Redesigning a nanobody against a Pirellulaceae phosphohistidine phosphatase

The starting design is a nanobody modelled against a phosphohistidine phosphatase from Pirellulaceae, where it sits on a short helical stretch and the neighbouring loops. Every structure and change in binding described here is computed, and none is measured.

Target sequence: MHRQTDGSGRFDETTLHSLHLLDGRPMDSRLILMRHAKSSHGDPSLSDHQRPLNPRGQRDSPRMARWLVENDLQPEIVLSSTSQRTRETLDLMLPELGEAPEIHFLDSLYLSNVESILWTISSEHRSYKQVMVLGHNPGISIVASVLSGQVIQMPTAAIAVIAAETDALESDSRAHWLEELDPHTPCRLTTFVTPKGLDSHQ

Starting nanobody: QVQLQESGGGLVQAGGSLRLSCAASGNTDAIKITGWYRQAPGKEREFVAAIGSNGDTLYADSVKGRFTISRDNAKNTVYLQMNSLKPEDTAVYYCASLWNGYWGQGTQVTVSS

Structure prediction before any mutation:
Amino acid sequence: MHRQTDGSGRFDETTLHSLHLLDGRPMDSRLILMRHAKSSHGDPSLSDHQRPLNPRGQRDSPRMARWLVENDLQPEIVLSSTSQRTRETLDLMLPELGEAPEIHFLDSLYLSNVESILWTISSEHRSYKQVMVLGHNPGISIVASVLSGQVIQMPTAAIAVIAAETDALESDSRAHWLEELDPHTPCRLTTFVTPKGLDSHQ
Amino acid sequence: QVQLQESGGGLVQAGGSLRLSCAASGNTDAIKITGWYRQAPGKEREFVAAIGSNGDTLYADSVKGRFTISRDNAKNTVYLQMNSLKPEDTAVYYCASLWNGYWGQGTQVTVSS
Repeated sequence: MHRQTDGSGRFDETTLHSLHLLDGRPMDSRLILMRHAKSSHGDPSLSDHQRPLNPRGQRDSPRMARWLVENDLQPEIVLSSTSQRTRETLDLMLPELGEAPEIHFLDSLYLSNVESILWTISSEHRSYKQVMVLGHNPGISIVASVLSGQVIQMPTAAIAVIAAETDALESDSRAHWLEELDPHTPCRLTTFVTPKGLDSHQ
Repeated sequence: QVQLQESGGGLVQAGGSLRLSCAASGNTDAIKITGWYRQAPGKEREFVAAIGSNGDTLYADSVKGRFTISRDNAKNTVYLQMNSLKPEDTAVYYCASLWNGYWGQGTQVTVSS
């Protein structure tokens, strides 16, 4: 990886100017919930954990990564299930992400329930500001629903972006809301996108 | 506070149907999402279905197409219609407020072969 700075430390000053944007993104944590892309059922000898992506999932994965970058939602860390289909989804996304995220493959995210997913986020986010979770239904849809307060059905490769409600939190609390993530945390859905939804926007 | 009361459980033969009810009382304005979970002996509690205040629904894959969740806002009641029941559907069924963490006491469903 090439250094992006001239060694003077001026890169940090450029980053600080960028952080004066009034949209709140540089100061607020984002939770990016993603369901793996479409998988294959074509080989009955494979276990569920081993099922790979199908051709649709292979096409959708990089599209969703490009959408993340285009919308300033590039993950700094990815917490992923260990299944083949989540690994393949992430592998296909990585070339499209501008900077490689820190990646953790966690068995606790494989077909896990809501409580396990929330605990994993609180325990493993490593204080990053843009945290992606790559998982499975129904757990990933339930987490999105509980945190947003509205029912969200997540099709394959869907992305739901959750942020703290700015009106409900003082500035000191917004930076750390992922550390105390639970159903009472005041947060909202900021964006929901699917591969099919991208087809409708030209 | 919110109280949730399940009813409608019982013994049914495989292929049969049951309708569970979840009546809510108390401060029901705080309830945004109501759901059903089930727990078979020796197993972890698992998600079955959920319904939002606007009527949108979410189902576990194992029950999709066989179970239907619905609501009657006038009665503050959520229903789970369970069709084509299988012995593996045998469990205690719990109604829950997913956002607030309130749980009912549970109702037993037993599906005999």

Residues are numbered straight along each chain, without an antibody numbering scheme. The nanobody's Ile33, in CDR1, rests on the target's Ser145, and framework Phe47 covers Pro138 and Ile142. From CDR2, Asp56 meets Val151, while Leu58 lies across Ser141, Ile142 and Gln153. From CDR3, Leu98 touches Val146, and Trp99 reaches Val146, Leu147 and Pro183.

Each variant carries one nanobody mutation and is compared with the parent, the best design up to that point.

1. How does proline in place of Ile33, the CDR1 residue on the target's Ser145, affect the favourability of binding? Prediction: it goes down sharply, and the variant is dropped. No reliable bound arrangement emerges. Proline lacks isoleucine's reach and has no backbone NH, so it may disturb both the contact and the local fold.

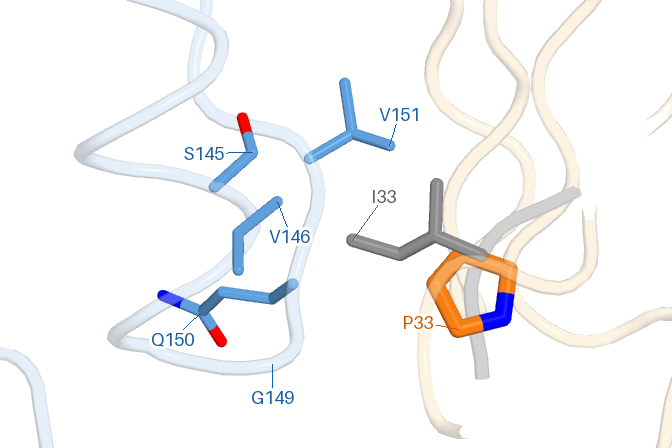
Proline at 33, overlaid on the parent's pose near Ser145 and Val151, with the old side chain gray, the new one orange and target residues blue. Only one of the repeated predictions is pictured each time, with dashes for its possible hydrogen bonds; the text follows the consensus of the predictions, so the two can differ.

2. Ile51, in CDR2, only grazes the target's Val151. Does leucine in its place do anything to binding? Prediction: yes, it weakens it greatly, so isoleucine stays. The variant has no dependable placement on the target. So faint a contact cannot explain that, but position 51 usually faces a nanobody's core, where isoleucine's particular branching may support the loop.

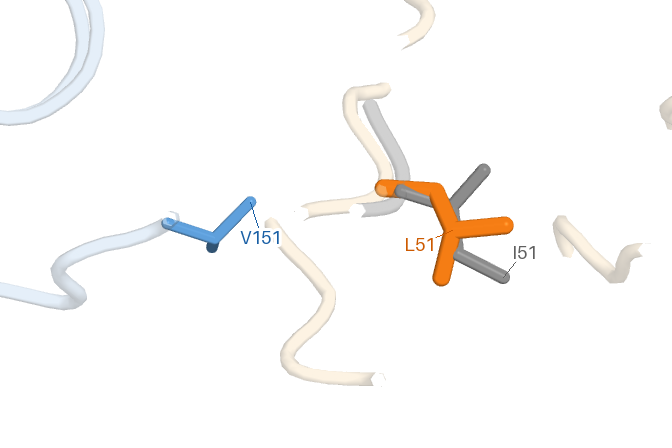
Leucine at 51, overlaid on the parent's pose beside the target's Val151.

3. Assume phenylalanine in place of Leu58, the CDR2 residue spanning the target's Ser141, Ile142 and Gln153. Does binding drop? Prediction: yes, steeply, and the parent stands. The complex becomes too uncertain to assign contacts. A rigid ring is probably too bulky for the space between the target's helix and loop.

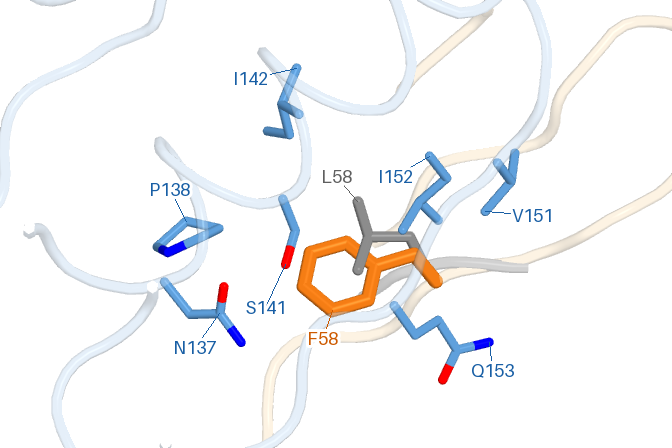
Phenylalanine at 58, with target residues including Ser141, Ile142 and Gln153.

4. Does methionine in place of Ile51, at the fringe of the target's Val151, make the nanobody stick better? Prediction: no, binding is much worse, and the mutation is discarded. Again there is no convincing docked structure. Methionine and leucine are both hydrophobic but lack isoleucine's branch next to the backbone, which suggests that shape matters here.

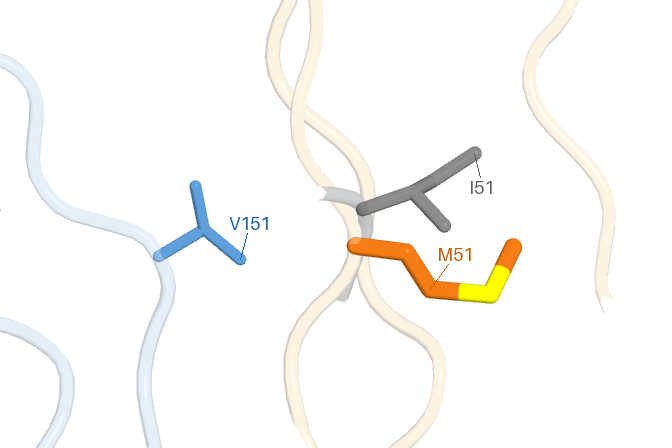
Methionine at 51, beside the target's Val151.

5. Ser53, in CDR2, has no lasting contact with the target. Would a variant with arginine in its place bind less well than the parent? Prediction: no, it would bind better, and it becomes the new parent. Arginine makes no lasting contact either, so the contacts leave the gain unexplained. An effect on loop shape or longer-range electrostatics is possible.

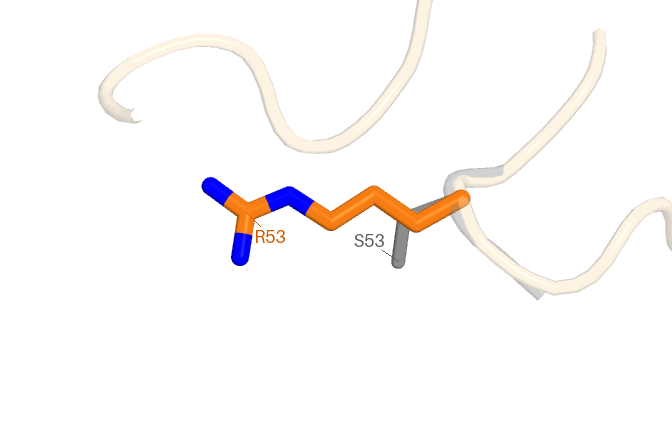
Arginine in place of Ser53, with no target residue near enough to draw.

6. What happens to binding with phenylalanine in place of Leu98, the CDR3 residue against the target's Val146? Prediction: it becomes far less favourable, so leucine stays. The ring meets Ile142 instead of Val146, while the nanobody's Ile33 picks up Val146 and loses Val151. The larger side chain seems to upset the fit around the helix.

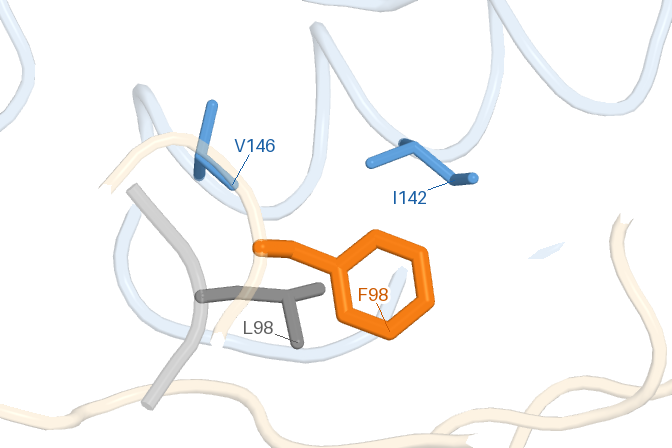
Phenylalanine at 98, with the target's Ile142 and Val146.

7. Does tyrosine in place of Leu58, which lies over the target's Ser141, Ile142 and Gln153, change binding at all? Prediction: yes, it weakens it severely, and the parent is unchanged. No trustworthy complex results. Tyrosine's hydroxyl could in principle pair with serine or glutamine, but as with phenylalanine, the ring is the likely obstacle.

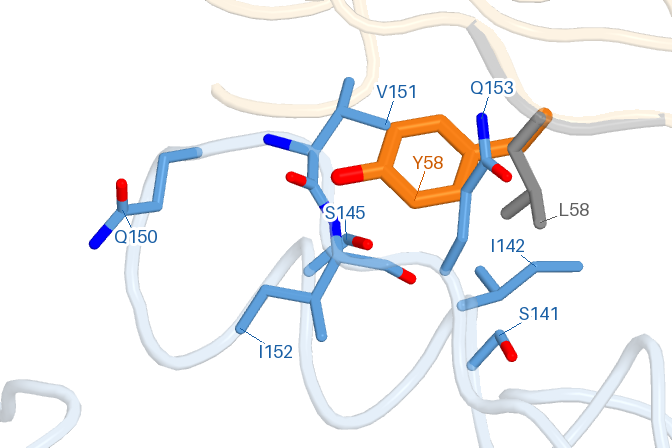
Tyrosine at 58, overlaid on the parent's pose near the target's Ser141, Ile142 and Gln153.

8. Suppose we put phenylalanine in place of Lys32, a CDR1 residue that just brushes the target's Gly149. Does binding fall? Prediction: yes, a long way, so lysine is kept. The variant finds no well-defined position on the target. The slight original contact says little about why, though a stiff hydrophobic ring may sit poorly where a flexible, charged chain can reach water.

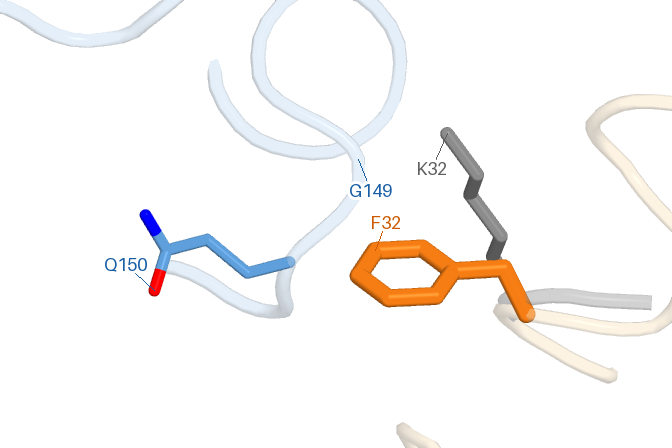
Phenylalanine at 32, overlaid on the parent's pose near the target's Gly149 and Gln150.

9. Asp56, in CDR2, leans on the target's Val151. Does asparagine in its place help the nanobody hold on? Prediction: yes, it improves binding, and this variant, which keeps Arg53, takes over as parent. Asparagine touches the same valine. The two side chains are nearly the same shape, so the likely benefit is removing a charge from beside a hydrophobic group.

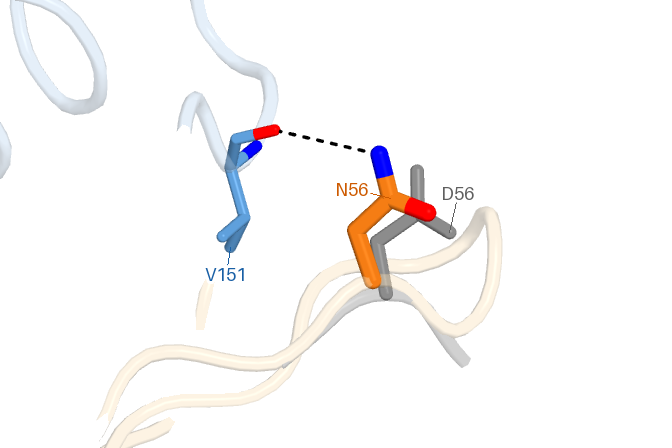
Asparagine at 56, beside the target's Val151.

10. In this parent, Ile33 nestles against the target's Ser145, Gly149, Gln150 and Val151. Would tryptophan in its place bind less well? Prediction: yes, far less well, and it is set aside. The nanobody shifts, and tryptophan lands on Ile142. Phe47 loses Ile142 and Leu98 loses Val146, while the nanobody's Glu44 ends up against the target's Ser47 and like-charged Asp48. The big ring apparently cannot fit where isoleucine does.

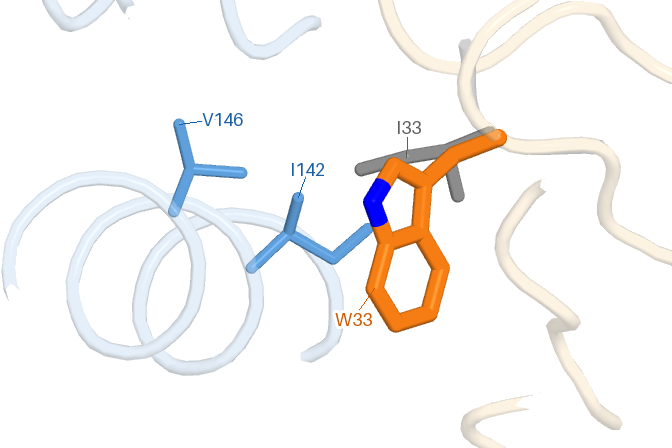
Tryptophan at 33 near the target's Ile142 and Val146, with the parent overlaid on the variant's pose.

11. With Arg53 and Asn56 now present, how is binding affected by leucine in place of Ile51, still only skimming the target's Val151? Prediction: it goes down heavily, and isoleucine remains. Once more the bound arrangement is unresolved. The same result on a different parent supports a structural role for this isoleucine.

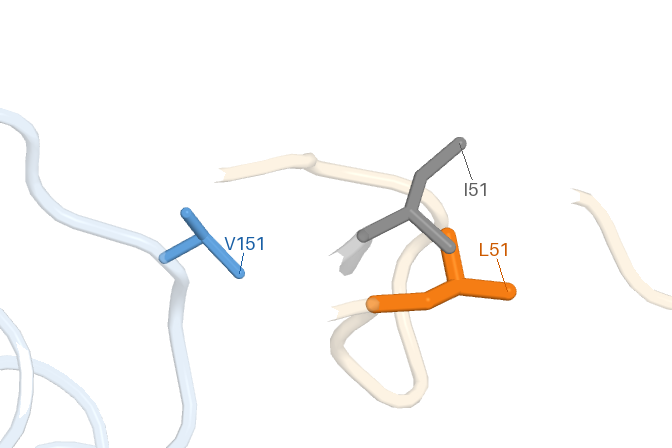
Leucine at 51 in the current parent, beside the target's Val151.

12. Does glutamine in place of Ile33 make any difference, given that isoleucine's contacts with the target's Ser145, Gly149, Gln150 and Val151? Prediction: yes, it weakens binding greatly and is not kept. No credible placement is found. Despite the polar neighbours, the results for proline, tryptophan and glutamine together suggest a need for a compact, branched hydrophobic side chain.

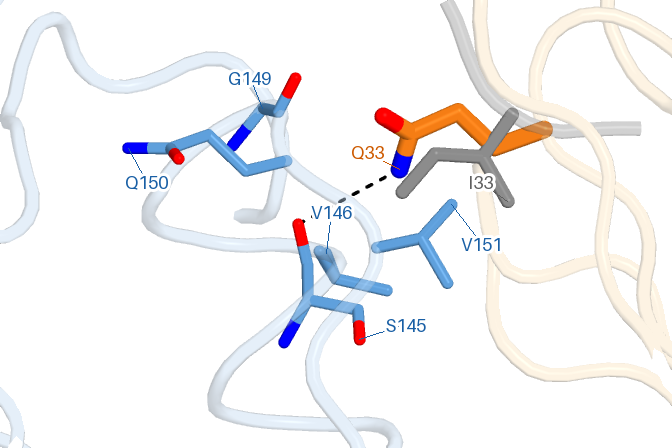
Glutamine at 33, with target residues including Ser145, Gln150 and Val151.

13. Assume valine in place of Asn54, a CDR2 residue in glancing contact with the target's Gln150. Does binding drop? Prediction: yes, by a wide margin, so asparagine stays. Valine makes no persistent target contact, and losing so light a touch hardly explains the result. Asparagine readily adopts tight-turn backbone shapes that valine resists, so the loop may be strained.

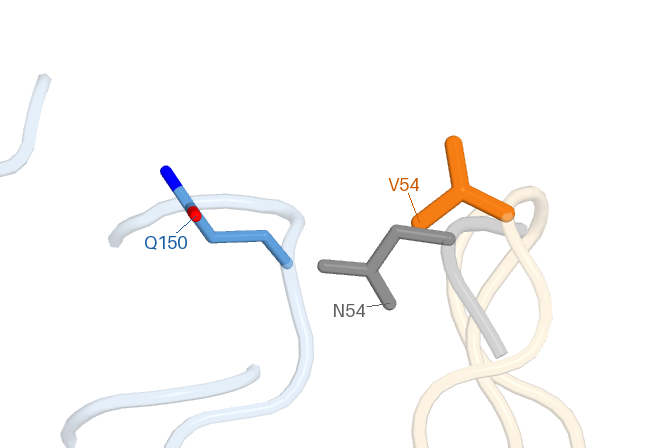
Valine at 54, near the target's Gln150.

14. Trp99, in CDR3, now lies against the target's Leu118, Val146, Asp182 and Pro183. Does glutamine in its place make the nanobody stick better? Prediction: yes, binding improves, and the variant becomes the parent, with Arg53 and Asn56 retained. Glutamine still touches Val146 and hydrogen-bonds to that residue's backbone, while its own backbone hydrogen-bonds to His184. These directed polar contacts plausibly outweigh the lost aromatic surface.

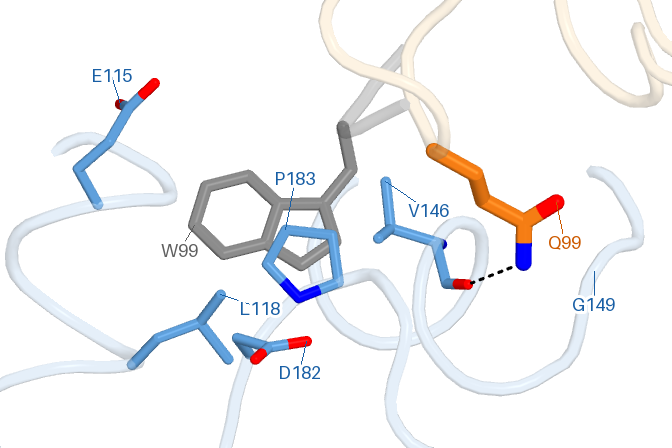
Glutamine at 99, with target residues including Leu118, Val146, Asp182 and Pro183.

15. Asn54 has no regular target contact in this parent. Would aspartate in its place bind less well? Prediction: no, about as well, and the parent is retained. Aspartate also stays clear of the target, and a new backbone hydrogen bond from the nanobody's Thr57 to Gln153 brings no evident gain. Aspartate shares asparagine's ease in turns, which fits the explanation offered for valine.

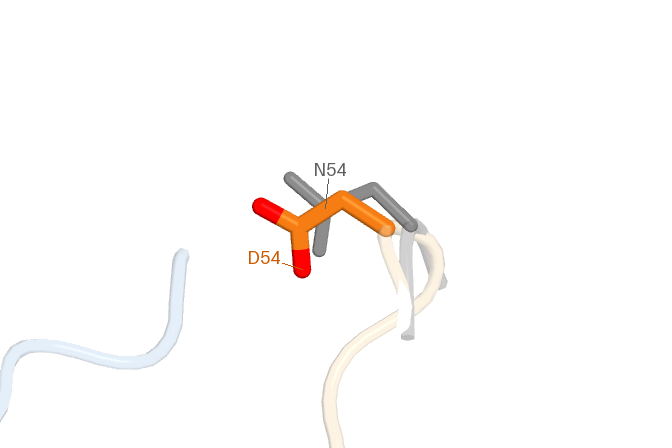
Aspartate in place of Asn54, with no target residue within drawing range.

16. How does threonine in place of Asn56, the CDR2 residue on the target's Val151, affect binding? Prediction: it is essentially unaffected, so asparagine carries on. Threonine keeps the valine contact, and the nanobody's Thr57 again makes a backbone hydrogen bond to Gln153. A small, uncharged side chain appears to be enough here.

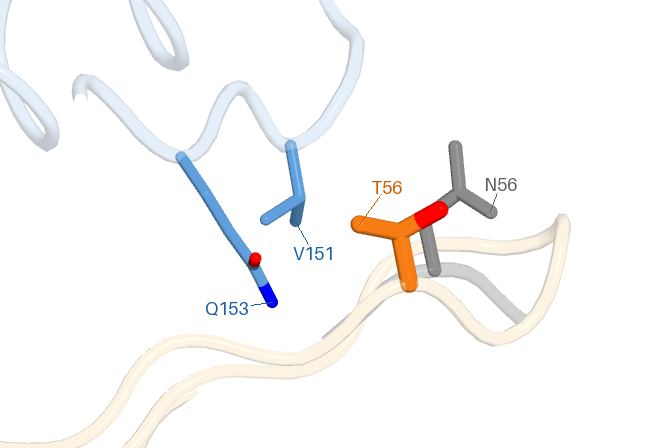
Threonine at 56, with the target's Val151 and Gln153.

17. Does tyrosine in place of Leu98, which rests on the target's Val146, do anything to binding? Prediction: yes, it weakens it substantially, and leucine is kept. Tyrosine touches Val114, Val146 and Pro183 and hydrogen-bonds to Glu115. The nanobody's Thr57 gains its backbone bond to Gln153, but Leu58 loses hold of that residue. As with phenylalanine, a ring here seems to disturb the fit elsewhere, which the added contacts do not repay.

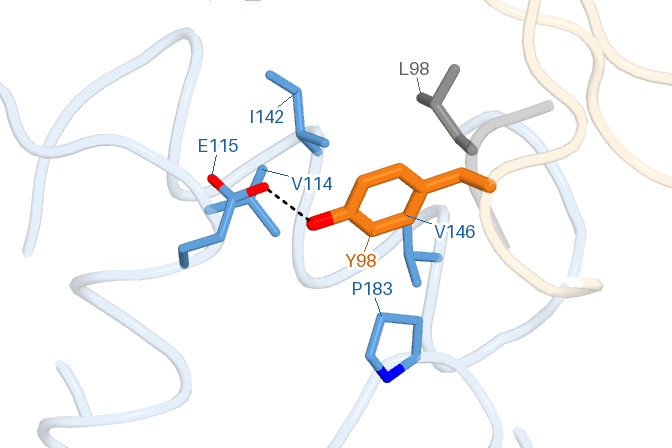
Tyrosine at 98, with target residues including Val114, Glu115, Val146 and Pro183.

18. Suppose we put arginine in place of Gly52, a CDR2 residue only just in reach of the target's Val151. Does binding fall? Prediction: yes, drastically, and the parent stands. The modelling settles on no reliable complex. Glycine has no side chain, and there is probably no room for a long, charged one so near the target's loop.

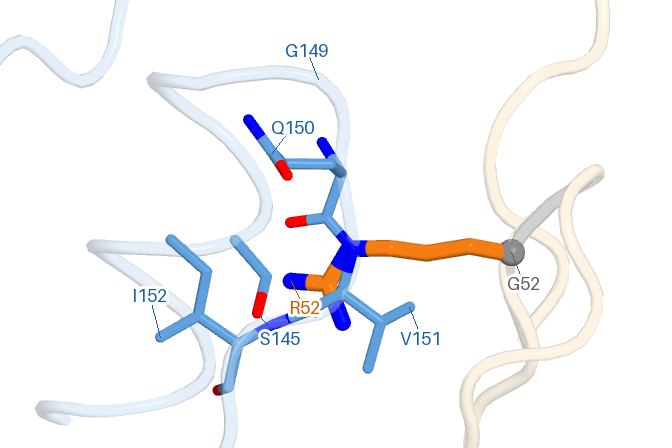
Arginine at 52, overlaid on the parent's pose near the target's Ser145, Gln150 and Val151.

The best design overall is variant 14, with arginine in place of Ser53, asparagine in place of Asp56 and glutamine in place of Trp99. Its interface is modelled with confidence, and it is predicted to bind far better than the starting nanobody.

Final nanobody: QVQLQESGGGLVQAGGSLRLSCAASGNTDAIKITGWYRQAPGKEREFVAAIGRNGNTLYADSVKGRFTISRDNAKNTVYLQMNSLKPEDTAVYYCASLQNGYWGQGTQVTVSS

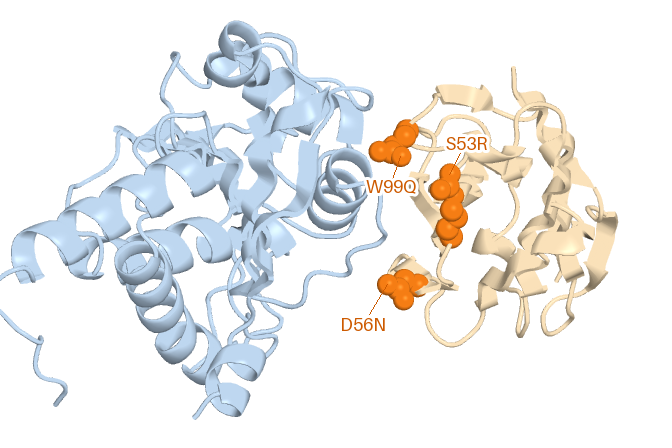
The whole final complex, with the target pale blue, the nanobody pale orange and the mutated side chains as orange spheres.

For this target, the predictions favour medium-sized aliphatic side chains at the centre of the interface: Ile33 against the target's Ser145 and the loop from Gly149 to Val151, Leu58 across Ser141, Ile142 and Gln153, and Leu98 on Val146. The nanobody's Phe47 covers Pro138 and Ile142, though no variant tests it. Around that centre, they favour neutral polar residues: asparagine or threonine at 56 beside Val151, and glutamine at 99, hydrogen-bonded to the backbone of Val146.

Nanobody positions with little or no target contact matter too. The predictions favour keeping Lys32, Ile51 and Gly52, with arginine at 53 and asparagine or aspartate at 54. They argue against aromatic rings at 32, 33, 58 and 98, proline or glutamine at 33, valine at 54, a negative charge at 56, and even conservative swaps at 51.